The target is a DUF4365 domain-containing protein from Cyanobacteriota.

Target sequence: MVTKEKEAWYIGQRSESLALMYLTRRDDLIISRQQQNASLDFLVTLLKDGNYTGRIFGVQVKATVSTPKLIEHKDIVEIEMDLGLSQFMIEFPFPVCLFFFTLANGQGYYKWILEPVMVEGNYSKLTLNNSNDFYRINNEGISNLVSTANGWYDSRI

Starting minibinder sequence: MSKKKIKIIEFIIRLIINLFEENIELSPDKKEKIKELFKNLVNFLYDDEKIRQLAYKKFEEFLKQ

Predicted starting complex, target first:
């Protein structure tokens, strides 16, 4: 059991490092790691022209060393998993996304959990997204996350 | 107000305080800026004025510590 505990720590550290690597490629984000019994692994603060805007979104990070079944549909990757969503987190009033890493091949995927949804032509609601549809993590994917989060906050002015 | 909603507000307060404590030293001038940013966030997140005022009050209480 020592090997399994050591592997679990490695998986956690590796996956959080990967998430941070992708998020810190942008110069308009401040990333705060959440170490305690937080329902989030990271808090992302959105900057404008180097200034705090008060806008945030949360990031949960999960990973596996296994090779899960993936079903690709162009830009969407279907990944069957138990999301294991926190009852506390699903009631948060701000957007939350999930980063999922398959460590064997170094691939990353993301989806919204508390998703900003276009309702009547604006981002006026957060909807719990429990689907198995993911997108690949890359610079364009992170830009889409940021743009969606900012669009949601813009619609709430 | 539910007990869970109060806990979520307290969680958000801790997130904001931790963010600024990690990145900048809190001077009195910076505490006023943090208050403004927190108020803006609360106004984005909640439409109910009673919830907003509770959140502002709890934030002020945390800053006095």

All structures and binding effects described here are computed predictions, not laboratory measurements.

## Design 1: F20H

In which direction does F20H, in the binder's first helix, push binding?

Result: Sharply downward, as predicted against the starting sequence, which remains the working design. Phe20 rests against target Tyr52, and the histidine variant cannot be placed reliably. A smaller, more polar ring may be a poor partner for that tyrosine.

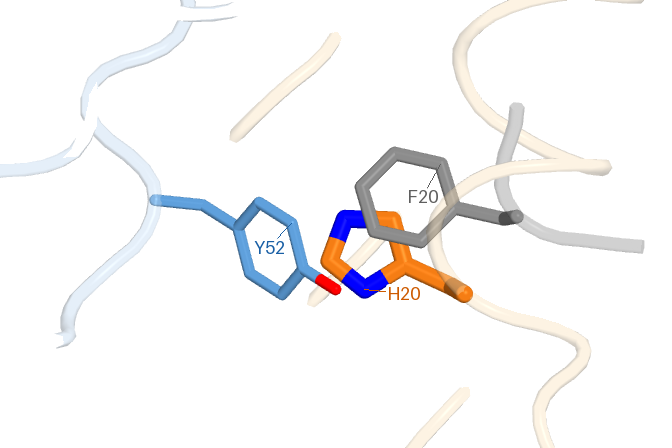
F20H beside target Tyr52, with the old side chain gray, the new one orange and the target blue. Here and below, any dashes link polar atoms that lie close in one sampled model; the description keeps to bonds found in a majority of the models.

## Design 2: L15I

Is binding preserved with L15I, also in the first helix?

Result: No, predicted binding is reduced. Leu15 touches target Gln34, Leu43 and Phe94, while the variant has no dependable binding position. Isoleucine is similarly hydrophobic but branches nearer the backbone, so shape probably matters.

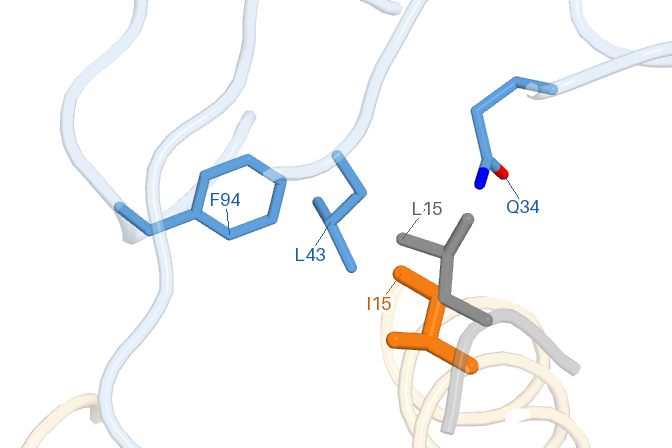
L15I with target Gln34, Leu43 and Phe94.

## Design 3: L41P

A colleague thinks L41P, in the second helix, weakens binding. Do the predictions agree?

Result: Yes, and the predicted loss is large. Leu41 lies against target Gly54 and Ile56; with proline, no convincing complex forms. Proline lacks a backbone amide hydrogen and likely distorts the helix.

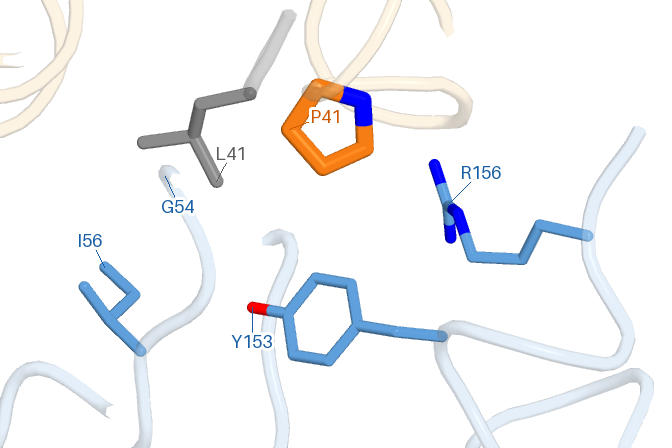
L41P with target Gly54, Ile56, Tyr153 and Arg156.

## Design 4: L15N

Which way does L15N move binding?

Result: Downward, by prediction. Asn15 still reaches target Leu43 but loses Gln34 and Phe94, and the salt bridge from binder Lys4 to target Glu91 disappears. A short polar amide seems a poor cover for this largely hydrophobic patch.

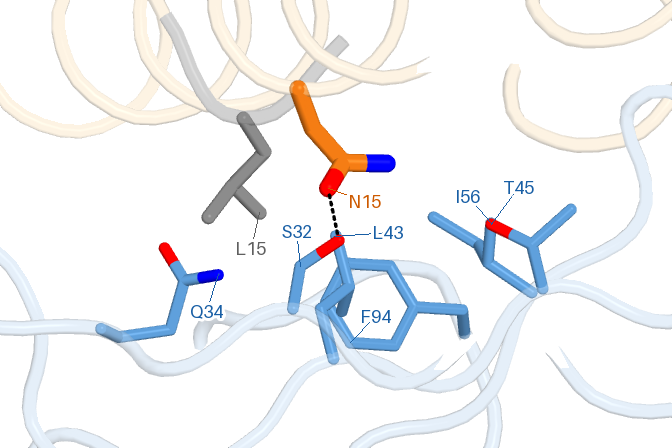
L15N with target residues including Gln34, Leu43 and Phe94.

## Design 5: F44Y and L45N

Does binding hold up with F44Y and L45N, at the end of the second helix?

Result: No, it is predicted to fall. Phe44 contacts target Tyr153 and forms a backbone hydrogen bond to Arg156, while Leu45 nestles against target Pro93, Phe94 and Trp152. The variant's placement is uncertain. Both edits add polarity beside aromatic rings, and either could be responsible.

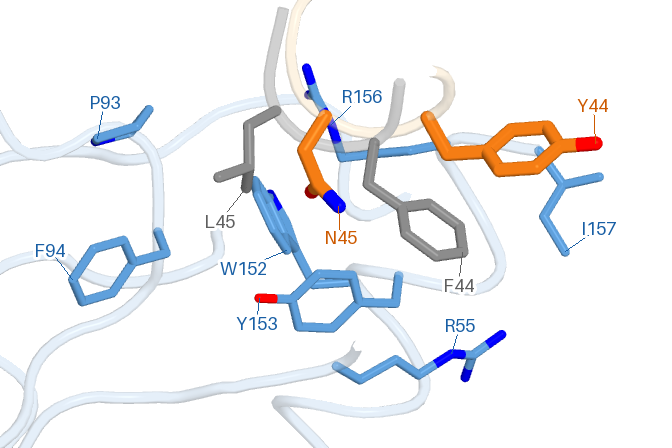
F44Y and L45N overlaid on the earlier pose, near target Pro93, Phe94, Trp152 and Tyr153.

## Design 6: K7F and L15I

Is a colleague right to expect poorer binding from K7F and L15I together?

Result: Yes, predicted binding is far poorer. In the first helix, Lys7 leans on target Phe88 and Leu15 on target Gln34, Leu43 and Phe94. The variant finds no reliable fit. L15I alone costs less, suggesting that K7F adds harm, though the contacts do not show why.

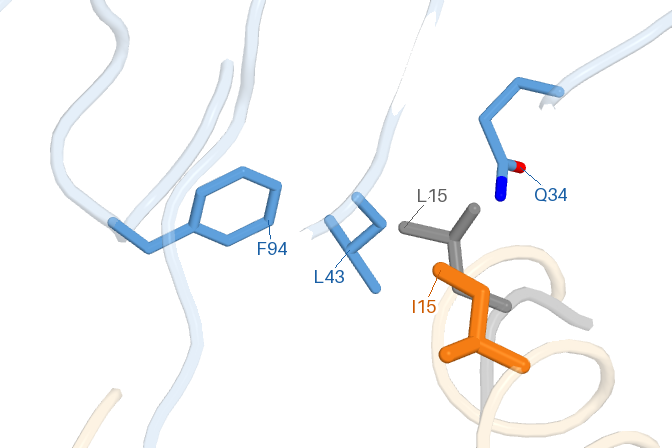
The L15I edit with target Gln34, Leu43 and Phe94.

## Design 7: L15E

Where does L15E send binding?

Result: Steeply downward in the prediction. No trustworthy arrangement emerges to replace leucine's contacts. Burying a negative charge against target Leu43 and Phe94 is probably costlier than placing neutral asparagine or isoleucine there.

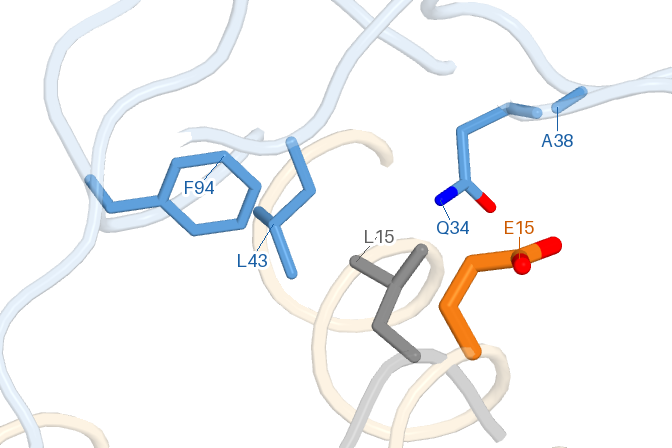
L15E overlaid on the earlier pose, with target Gln34, Ala38, Leu43 and Phe94.

## Design 8: F44L and L45I

Is binding preserved with F44L and L45I?

Result: Preserved and improved, by prediction, so both edits enter the working design. Leu44 keeps the contact with target Tyr153 and the backbone hydrogen bond, and now also presses against target Arg156 and Ile157. Ile45 retains target Pro93 and Trp152 but loses Phe94. Binder Asp47 gains a salt bridge to target Arg156. Staying hydrophobic may suit this patch, but neither edit can be credited alone.

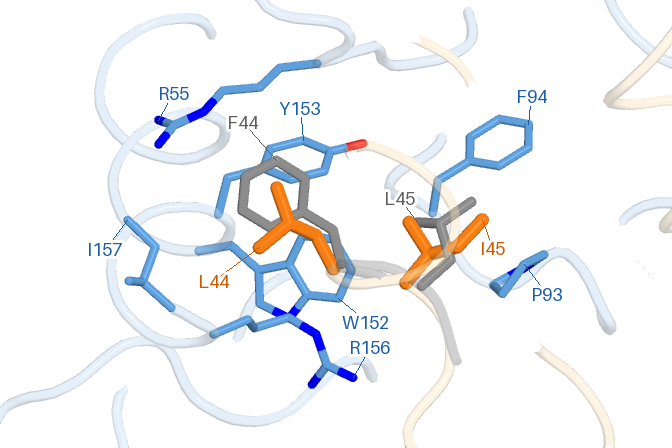
F44L and L45I with target residues including Pro93, Trp152, Tyr153, Arg156 and Ile157.

## Design 9: Y46I

A colleague suspects that Y46I, in the loop after the second helix, impairs binding. Is that so?

Result: Yes, the computed drop is severe. Tyr46 sits against target Pro93, and the isoleucine variant has no clear placement. Aromatic rings stack well on proline, which a short branched chain probably cannot mimic.

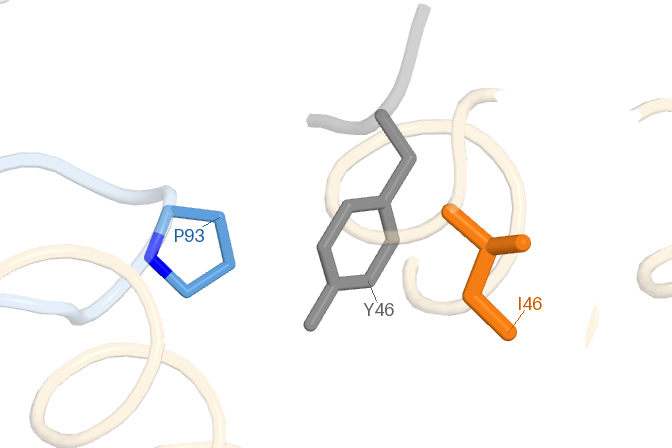
Y46I overlaid on the earlier pose, beside target Pro93.

## Design 10: L19K

In which direction does L19K, in the first helix, push binding?

Result: Far downward, as modelled. Leu19 touches target Thr45 and Tyr52, whereas lysine reaches only target Ile30. Binder Lys4 also loses its salt bridge to target Glu91. The new charge apparently finds no partner to repay the lost packing.

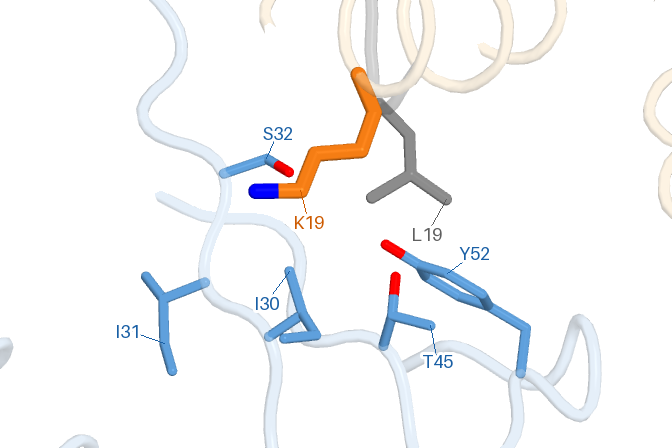
L19K with target residues including Ile30, Thr45 and Tyr52.

## Design 11: F11L

Is binding maintained with F11L, in the first helix?

Result: Yes, predicted binding is essentially unchanged, and the edit is not kept. Phe11 contacts target Phe88 and Phe92; leucine meets target Leu43 instead. One hydrophobic contact may compensate for another.

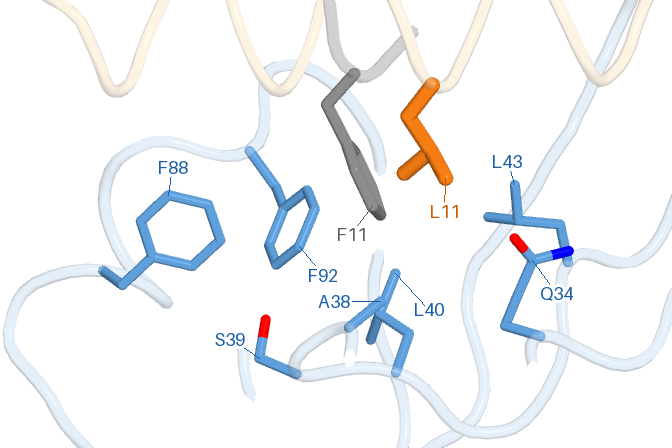
F11L with target residues including Leu43, Phe88 and Phe92.

## Design 12: K4H and L19R

Do K4H and L19R, both in the first helix, weaken binding, as a colleague believes?

Result: Yes, predicted binding is weaker. His4 replaces lysine's salt bridge to target Glu91 with a hydrogen bond and adds contact with target Gln87 and Phe88. Arg19 keeps target Tyr52 but trades Thr45 for Ile30. Charge at binder position 19 may again be unwelcome, though the two effects cannot be separated.

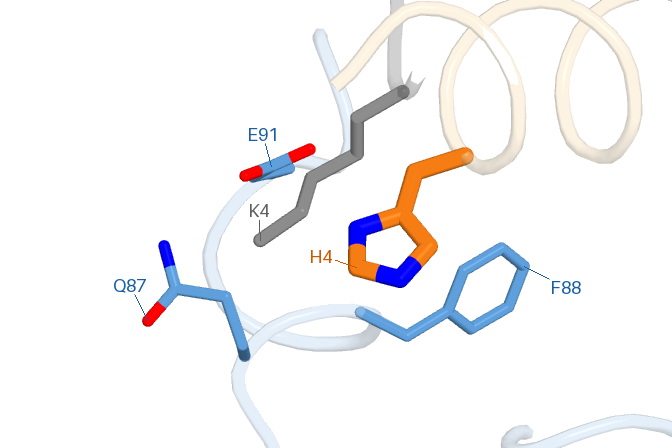
The K4H edit with target Gln87, Phe88 and Glu91.

## Design 13: L26R

Which way does L26R, at the end of the first helix, move binding?

Result: Strongly upward in the prediction, and it joins the working design. Neither leucine nor arginine here touches the target steadily, so direct contacts do not explain the gain. Elsewhere, binder Lys5 takes over from Lys4 beside target Glu91, without the salt bridge, and binder Leu19 now lies against target Leu43 and Ile56. The helix may be settling differently.

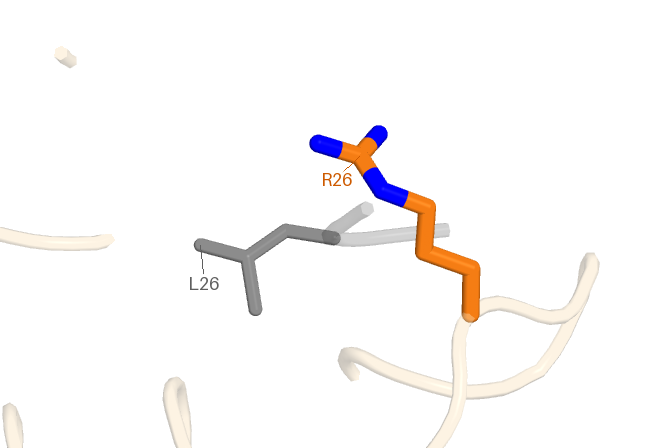
L26R with the old binder laid onto the new pose and no target residue near enough to draw.

## Design 14: L19Q

Is binding preserved with L19Q?

Result: No, modelled binding declines. Gln19 keeps target Leu43 and hydrogen-bonds to target Ser32, Thr45 and the Ile30 backbone, but loses Ile56. Those bonds may not repay the cost of stripping water from an amide and giving up hydrophobic packing.

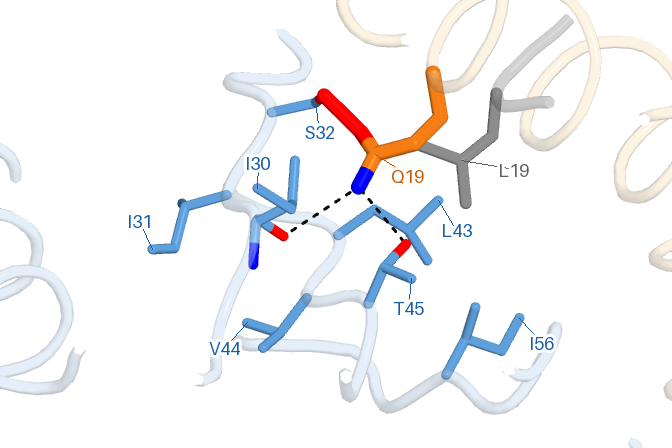
L19Q with target residues including Ile30, Ser32, Leu43, Thr45 and Ile56.

## Design 15: I45L

A colleague expects I45L, which restores the original leucine, to bind more poorly. Do you agree?

Result: No, it is predicted to bind more strongly and becomes the working design. Leu45 keeps target Pro93 and Trp152 and exchanges Tyr153 for Phe94, perhaps fitting better among these rings. Binder Arg26 now touches target Ile30, and binder Glu22 replaces Asn23 in hydrogen-bonding to target Ser32.

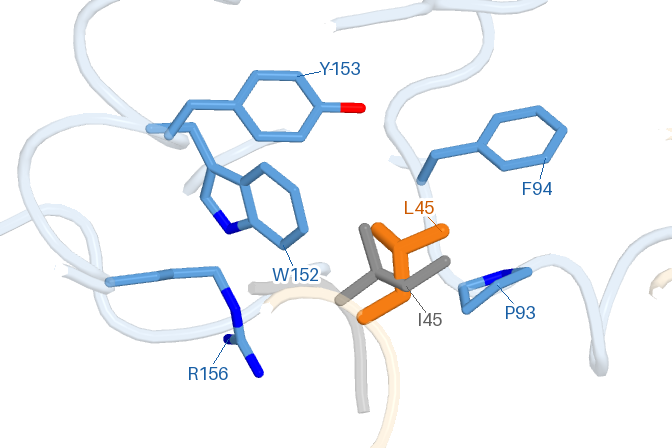
I45L with target Pro93, Phe94, Trp152, Tyr153 and Arg156.

## Design 16: F20W

In which direction does F20W push binding?

Result: Sharply downward, by prediction, and the edit is dropped. In the working design, Phe20 rests on target Gly54. Tryptophan also reaches target Tyr52, but the binder shifts, and its Lys5 and Ile12 lose target Glu91. As with histidine, the ring may fit less well than phenylalanine, here through excess bulk.

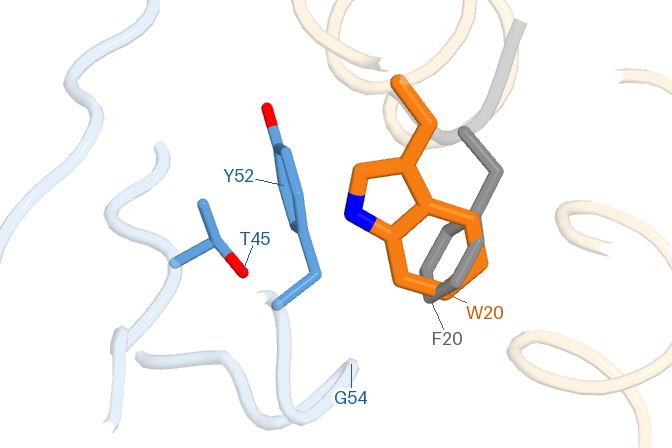
F20W with target Thr45, Tyr52 and Gly54.

## What the predictions favor

The best overall is design 15, predicted to bind far better than the start, from which it differs by L26R and F44L.

Final sequence: MSKKKIKIIEFIIRLIINLFEENIERSPDKKEKIKELFKNLVNLLYDDEKIRQLAYKKFEEFLKQ

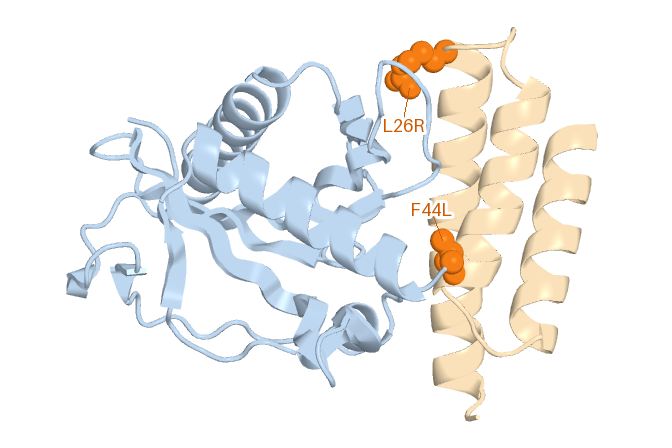
The final complex, with the target pale blue, the binder pale orange and the changed side chains as orange spheres.

The predictions favor a largely hydrophobic face spanning two helices. On the first, binder Ile8, Phe11, Ile12 and Ile16 cover the target stretch from Gln87 to Phe94, with leucine tolerated at position 11 in an earlier design. Binder position 19 does best as leucine, against target Leu43 and Ile56, and position 20 as phenylalanine, over target Gly54. Arginine is favored at position 26, possibly for indirect reasons.

On the second helix, binder Leu37 meets target Tyr52, and binder Leu41 meets target Ile56 and Tyr153. Leucines at binder positions 44 and 45 suit the patch formed by target Pro93, Phe94, Trp152 and Arg156, although F44L is never tested alone. Binder Tyr46 adds an aromatic ring against target Pro93.

The predictions argue against proline in the second helix, polar or charged residues at binder positions 15 and 19, histidine or tryptophan at 20, and isoleucine at 46. Leucine also outperforms isoleucine at 45 and, in the starting design, at 15, although Leu15 makes no steady target contact in the final complex.